# Mutating a minibinder against a DUF4864 protein

The surface this binder covers spans helices and β-strands of its target, a DUF4864 domain-containing protein from Hyphomicrobiales. Around the helices, leucine, phenylalanine and methionine lie beside arginines and polar side chains. The strands mix aliphatic residues with serine and basic ones. Every structure and binding effect described here is inferred by computation rather than observed.

Target sequence: MWEVNMDNAASRRMFLMAAACLLATPLSAQETPDMTGAQSAIKGQLEAFLADDAKGAYAYAAPNIKRLFPTVERFMSMVEQGYQPVRRPSSYSFGQSIPMAGDTVLQEVLLVDGDGKGWKAIYRMQRQPDGTWKIAGVSLKAADLPTA

Starting binder, 74 residues: MSEKVRFMVPFMRGGRDLFYLFEVPASEITDEQAERVAERMQDYLLANLGRDMTEEELRRKIRELIRQVKEEDQ

This is the structural model for those sequences.
């Protein structure tokens, strides 16, 4: 999964973040987005898809998505028709996270589908008033990997 | 490289719930631009929830949004 050139960029950024802030600081000094919460929501939805738990997967959709797809069946139809690498990934990993205005984070997810083809997904993650994270959108692009 | 950025657009026509798939070459739009287009398209759909639409209207709107985000980055 980490065989694209993203590893080098992530490694350099990780070294810059290697200060011992993890153990000592309350969160007030960081102002970084809560990547763990957003990533956990993505992981939760992908696991629900793989477990065929359509209601569980739908629960991670943000309110605007639920208004556009007002039933679990309509939501699942959209995923099946246009987002198959998300529906049944064989593997995935988190890439770059980009904080945005309005309690929004763009989270890159690198996916491998059941045929071994690579994909890059950009998840638009929205922090809710209660502090939880929901998925407000996903764009999907085939990764530039050769098919053997 | 047949890389495409994909927009899946729900719409209603004649009382049926349908999907319109719009693709643009990945070379013509950055990832950040695609996210702005997606967000604005969602806003448009929500403002027109329940209205019958045609694929031509949706295509025209997406092309307009793509033009907008490109001009904003110039």
């Amino acid at each position: 999964m980490w065989e694209v050139n993203m590893d080098n960029a992530a490694s350099r950024r990780m070294f810059l973040m290697a200060a011992a802030c993890l153990l000592a600081t309350p969160l007030s000094a960081q102002e970084t987005p809560d990547m763990t919460g957003a990533q956990s929501a993505i992981k939760g939805q992908l696991e629900a898809f793989l477990a065929d738990d359509a209601k569980g997967a739908y629960a991670y959709a943000a309110p605007n998505i639920k208004r556009l797809f007002p039933t679990v069946e309509r939501f699942m139809s959209m995923v099946e028709q246009g987002y198959q690498p998300v529906r049944r990934p064989s593997s995935y990993s988190f890439g770059q996270s980009i904080p945005m205005a309005g309690d929004t984070v763009l989270q890159e997810v690198l996916l491998v589908d059941g045929d071994g083809k690579g994909w890059k997904a950009i998840y638009r993650m929205q922090r809710q008033p209660d502090g939880t994270w929901k998925i407000a959108g996903v764009s999907l692009k085939a990764a530039d990997l050769p098919t053997a | 490289m047949s890389e495409k950025v994909r927009f899946m657009v729900p719409f209603m026509r004649g009382g049926r719930d349908l999907f319109y798939l719009f693709e643009v070459p990945a070379s013509e739009i950055t990832d950040e631009q695609a996210e702005r287009v997606a967000e604005r398209m969602q806003d448009y759909l929500l403002a027109n929830l329940g209205r019958d639409m045609t694929e031509e209207e949706l295509r025209r709107k997406i092309r307009e949004l793509i033009r907008q985000v490109k001009e904003e980055d110039q």

The binder's first strand carries R6, M8 and P10, and its second carries D17, L18 and F19; these face the target's helical region. A binder helix presents D31, E35 and E39 to the target's strands, then reaches target L68 with Q42, L45 and L46. Each mutant is compared with the reference, the best design so far, which begins as the starting binder. Mutations always refer to the binder.

## E3Y

Per the model, E3Y probably does not alter affinity for the target. In a binder loop, E3 hydrogen-bonds to the backbone of target D144 but sits near its negative charge. Tyrosine instead rests against target K141 and A143. Losing both a bond and a repulsion may be an even trade, and the reference stays.

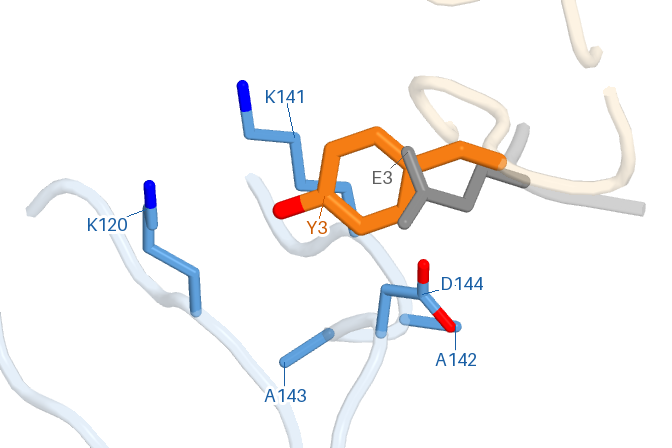
E3Y near target K141, A143 and D144, with the old side chain gray, the new one orange and target residues blue. The close-ups each come from a single predicted structure, whose polar contacts are dashed; only those that persist from model to model count as bonds in the text.

## L18A, F22M and Q42E

Put simply, these mutations are predicted to make the binder stick less tightly. In the reference, Q42 touches target L68 and hydrogen-bonds to target R124 and the A136 backbone. L18 interacts through its backbone, and F22 makes no stable contact. The mutant cannot be placed reliably and is dropped. Glutamate lacks glutamine's hydrogen-bond donor, a plausible cause, though the strand mutations could also matter.

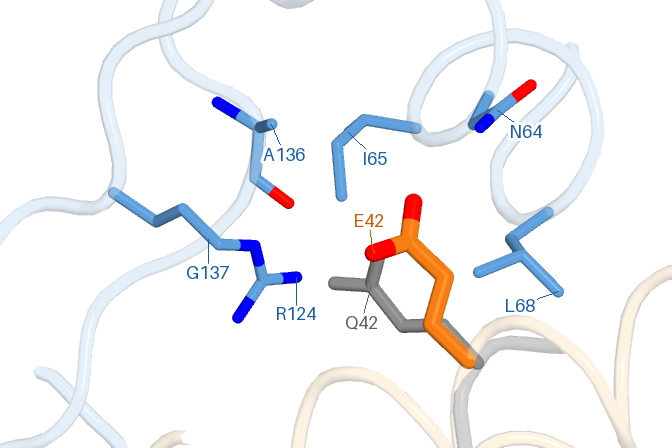
Q42E, overlaid on the reference pose, near target L68, R124 and A136.

## R6Y, D31A and E39M

The modelled complex bearing R6Y, D31A and E39M is likely looser than with the reference. The replaced side chains supply a hydrogen bond to the target's G82 backbone, salt bridges to its K120 and K141, and contact with its R124, respectively. With no dependable structure for the mutant, the costly change cannot be identified. None is kept.

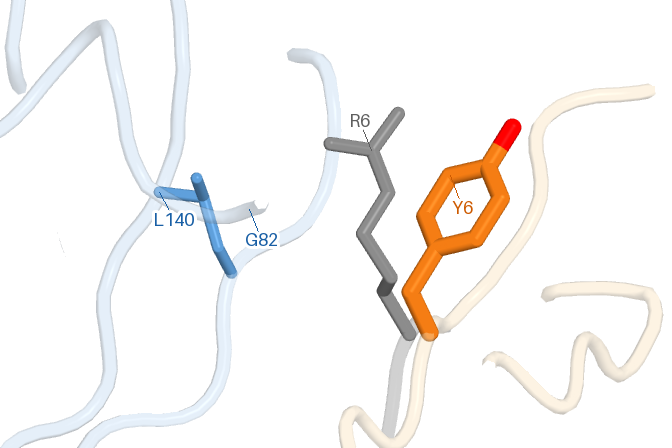
R6Y, overlaid on the reference pose, near target G82 and L140.

## E3H

According to the model, E3H probably leaves affinity unchanged. Histidine removes the like-charge pairing with target D144, hydrogen-bonds to that residue and touches target A142. The chemistry looks friendlier, yet this loop position seems to contribute little. E3 stays.

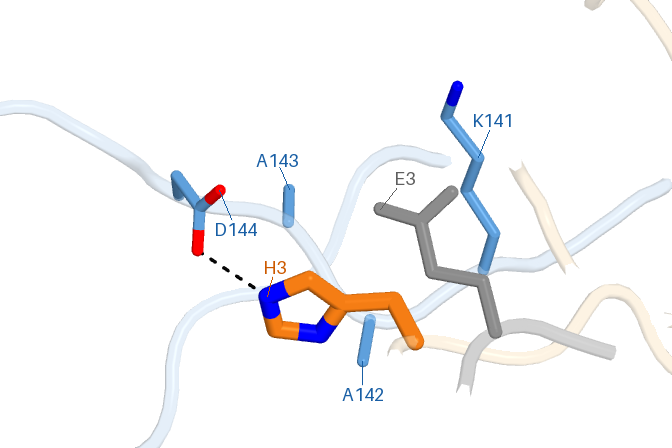
E3H beside target A142 and D144.

## L46R

L46R is predicted to make the binder stick far less tightly. On the binder helix, leucine nestles against target N64, R67 and L68; with arginine, the model finds no convincing complex. Placing a positive charge beside target R67 while giving up nonpolar contact is a likely reason. Leucine is retained.

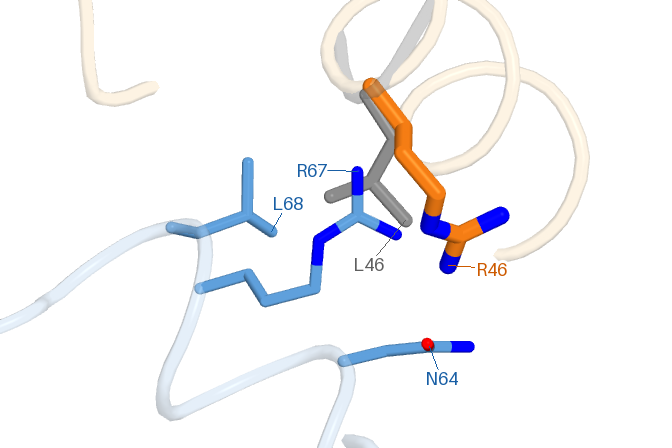
L46R, overlaid on the reference pose, against target N64, R67 and L68.

## F19L

The computed complex bearing F19L is likely no tighter or looser than the reference. From the second strand, F19 spans target F69, R74, S77, M78 and Q81, whereas leucine reaches only Q81. Meanwhile, binder D17 gains a salt bridge to target R74, and binder R6 a backbone hydrogen bond to target L140. These may offset the lost packing. F19 stays.

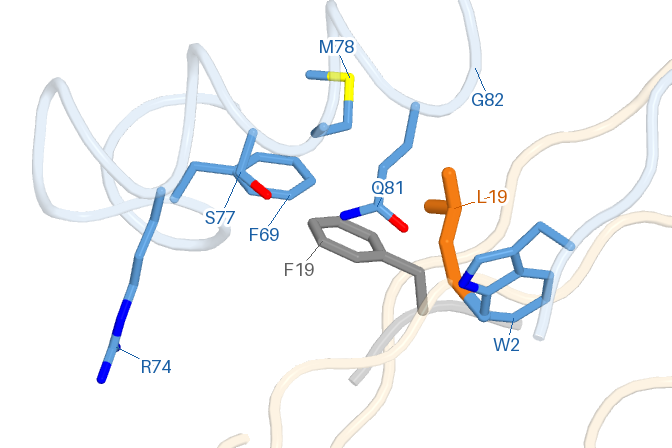
F19L among target F69, R74, S77, M78 and Q81.

## V9L, E32V and E35Q

Per the model, these mutations probably boost affinity greatly. On the helix, E35 forms a salt bridge with target R124 while lying against the target's nonpolar L106 and I122. Q35 keeps that packing and a hydrogen bond to target S139, and now hydrogen-bonds to target R124 and the I122 backbone. A neutral amide that both donates and accepts may suit this partly greasy site.

V32 only grazes target M100 and L106, and L9 on the first strand has no stable contact. The credit cannot be divided, and all three mutations enter the new reference.

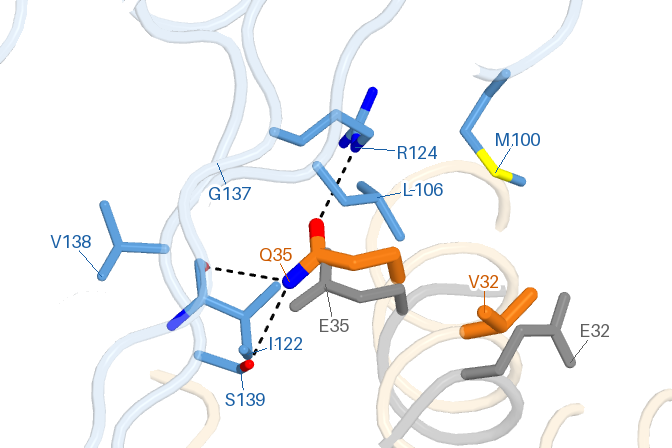
E35Q and E32V near target M100, L106, I122, R124 and S139.

## V5I

Put simply, V5I is expected to make the binder stick much more tightly. Valine on the first strand leans on target K141, while isoleucine merely brushes target S139, L140 and K141. Binder V32 now settles against target L106, and binder R6 loses its bond to target G82. These contacts do not explain so large a gain. V5I is carried forward into the reference.

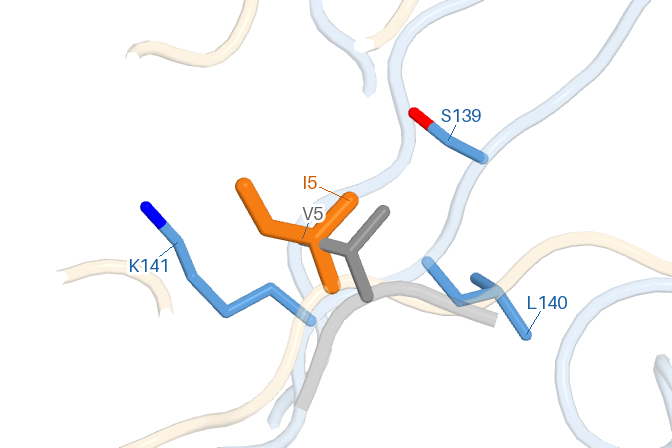
V5I beside target S139, L140 and K141.

## E3F, K4F and Q35H

The predicted complex bearing E3F, K4F and Q35H is likely far looser than the reference. H35 touches target L106 and R124 but loses glutamine's hydrogen bonds to target I122, R124 and S139. Position 3 shifts from target A142 to A143, and position 4 stays peripheral. The lost bonds are the leading suspect, although Q35H is not tested alone. The reference stands.

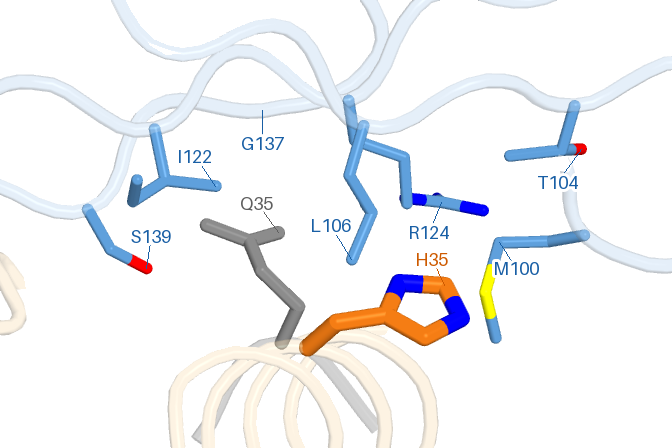
Q35H among target L106, I122, R124 and S139.

## F7I, F19I and E39Q

The model suggests that this combination does not alter affinity. I7 still meets target S139, and Q39 still meets target R124. I19 keeps target M78 and Q81 but gives up F69, R74 and S77. Binder D17 gains a salt bridge to target R74 and binder R6 regains its bond to target G82, perhaps in compensation. Nothing is carried forward.

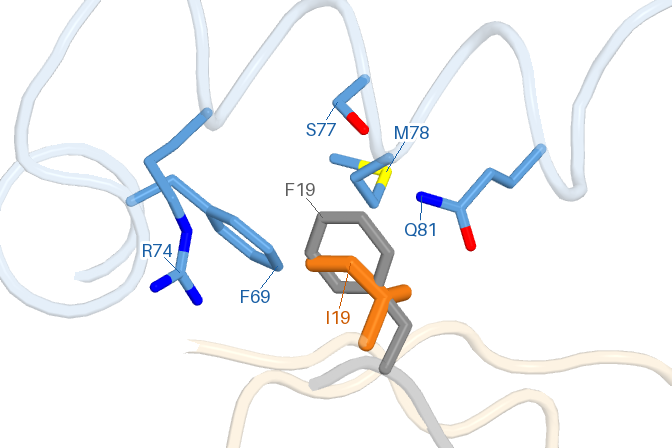
F19I facing target F69, R74, S77, M78 and Q81.

## L18D

In short, L18D is predicted to leave the binder sticking just as before. This second-strand residue hydrogen-bonds to target R74 through its backbone, which aspartate also does. That probably explains the tolerance, and L18 remains.

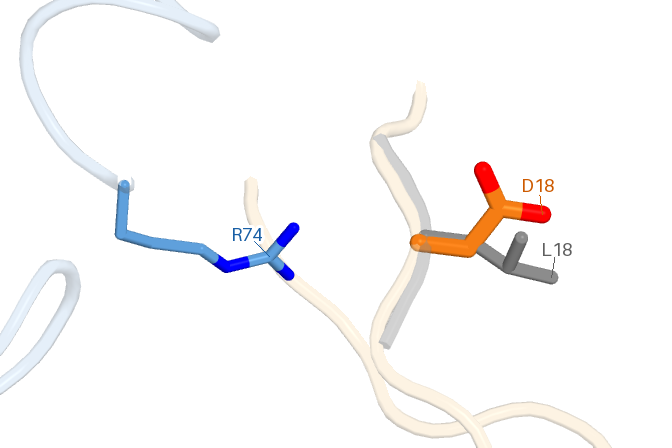
L18D beside target R74.

## D31E, Q35D and A38K

The modelled complex bearing these helix mutations is likely much looser than the reference. D35 forms a salt bridge with target R124 but no longer bonds to target I122 or S139. E31 keeps the salt bridge to target K141 while approaching the negative target E108. K38 adds hydrogen bonds to target Y83 and the V138 backbone, but binder Q42 loses its bond to target R124. The additions apparently cannot make up for the disrupted amide network, and the mutant is discarded.

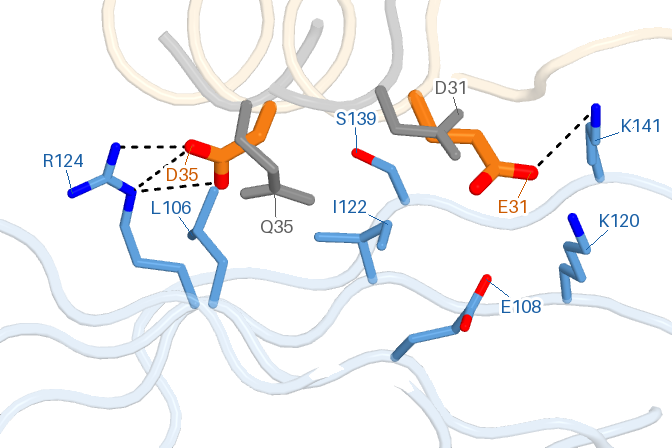
Q35D and D31E near target E108, I122, R124, S139 and K141.

## I5V, F19E and V32E

Per the model, these mutations probably lower affinity sharply, and no trustworthy binding geometry emerges. I5V undoes an earlier gain. F19E puts a charge where the ring meets target F69 and M78, and V32E puts one beside target L106. Carboxylates are costly to bury, so each change could contribute. None is adopted.

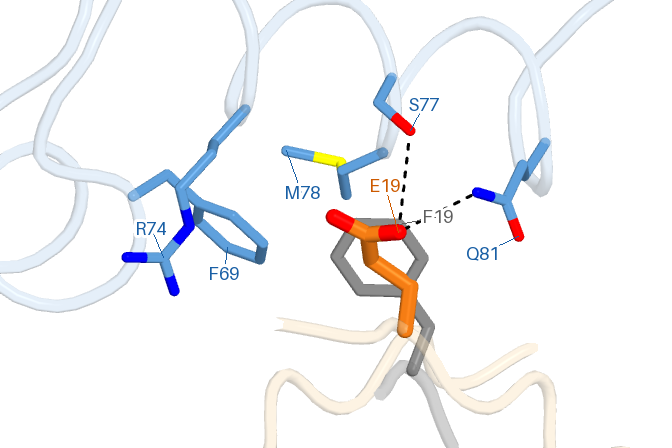
F19E near target F69, R74, M78 and Q81.

## M8N, P10I and Q35Y

Put simply, this set is expected to make the binder stick far less tightly. In the reference, M8 lies against target M78, Q81 and Y83, and P10 against target L68 and F69. Asparagine is shorter and more polar than methionine, isoleucine lacks proline's backbone constraint, and tyrosine may be too bulky for glutamine's site. The mutant's placement is uncertain, so these remain possibilities. The reference is unchanged.

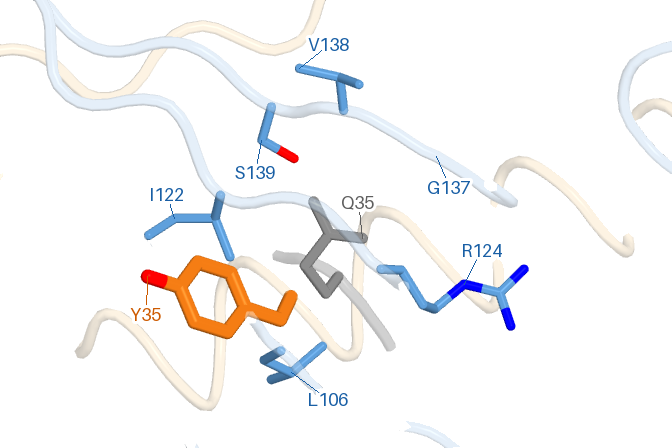
Q35Y near target L106, I122, R124 and S139.

## F19I

The computed complex bearing F19I alone is likely far looser than the reference. Of the ring's broad patch, isoleucine retains only target M78. Binder D17 gains its salt bridge, but binder M8 and Q42 lose hydrogen bonds to target Y83 and N64, and binder V32 leaves target L106. Because F19I is tolerated alongside F7I and E39Q, its cost appears to depend on how the rest of the interface settles. F19 is kept.

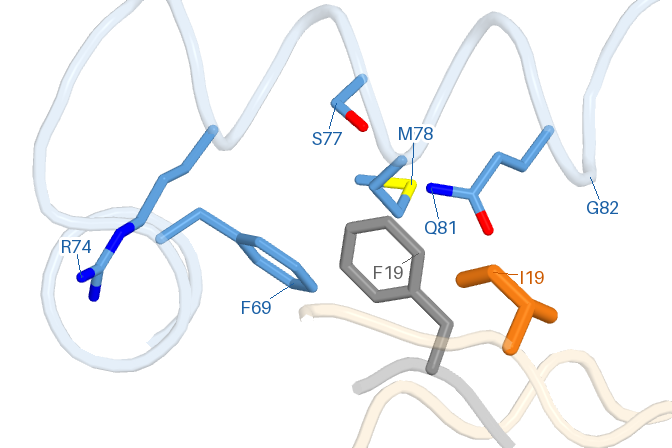
F19I among target F69, R74, S77, M78, Q81 and G82.

## F7L, E39R and L46F

By the model's estimate, these mutations probably lower affinity greatly. L7 and R39 preserve contact with target S139 and R124, respectively, although the latter pairs two positive side chains. F46 touches target R67 but loses N64 and L68. The ring may fit poorly where leucine sits, but its effect is not isolated. The set is dropped.

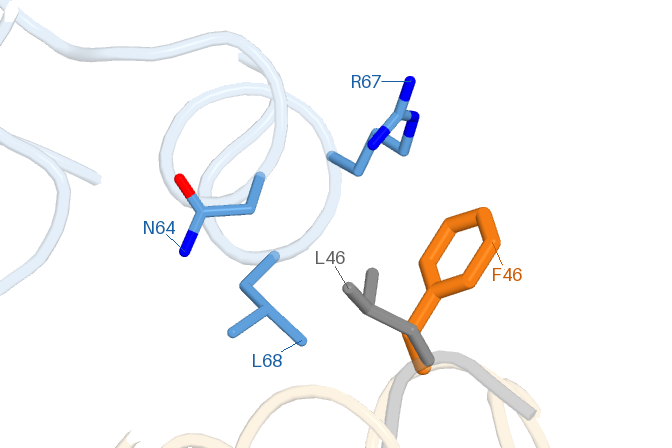
L46F against target N64, R67 and L68.

## E3V, F19L and Q42S

In plain terms, these mutations are predicted to make the binder stick much less tightly. The short S42 keeps a hydrogen bond to target N64 but no longer reaches target L68, R124 or A136, and binder Q35 loses a bond to target R124. L19 holds target F69, M78 and Q81, while V3 moves to target K141. Earlier tolerance of F19L and of changes at position 3 points toward Q42S, though those results come from a different reference. None is kept.

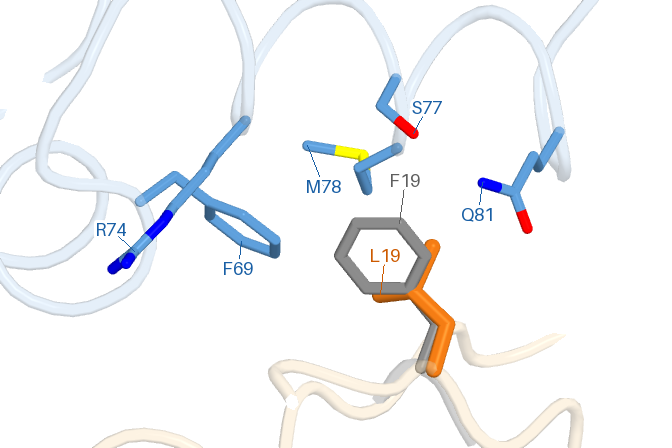
F19L near target F69, R74, S77, M78 and Q81.

## The final design

The best design carries V5I, V9L, E32V and E35Q. It is predicted to bind far better than the starting binder, with a confidently modelled interface.

Final sequence: MSEKIRFMLPFMRGGRDLFYLFEVPASEITDVQAQRVAERMQDYLLANLGRDMTEEELRRKIRELIRQVKEEDQ

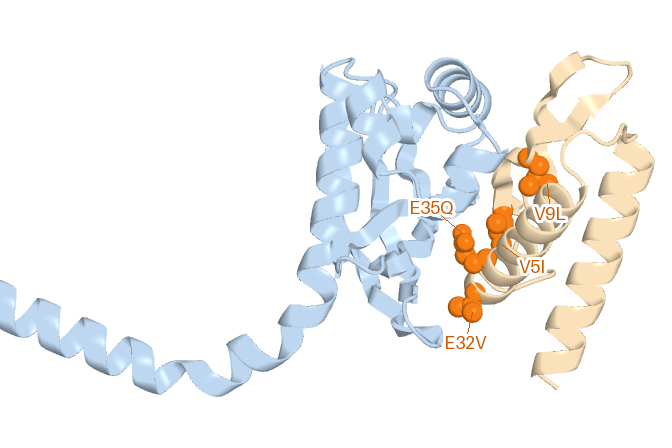
The whole final complex, with the target pale blue, the binder pale orange and side chains that differ from the start as orange spheres.

## What this target wants from a binder

On the binder helix, the predictions favor glutamine at 35 and 42, where the amides join a hydrogen-bond network with target R124, S139, N64 and the backbones of I122 and A136. Every mutant replacing either glutamine fares worse, though always alongside other mutations. They also favor valine at 32 against target L106 and leucine at 46 against target L68, with D31 paired to target K141.

On the binder strands, they favor isoleucine at 5, for reasons the contacts leave unclear, and nonpolar M8, P10 and F19 over target F69 and M78. Phenylalanine is the dependable choice at 19, as smaller aliphatic residues are tolerated only in some backgrounds. Binder R6 and L18 supply backbone hydrogen bonds, and single mutations at 3 and 18 make little difference.

The clearest things to avoid are arginine at 46 and F19I on its own. Combined mutants also caution against acids at 19, 32, 35 and 42, rings at 35 and 46, and a short side chain at 42. Despite the target's many basic residues, the predictions favor fitted packing and well-placed neutral hydrogen bonds over extra salt bridges.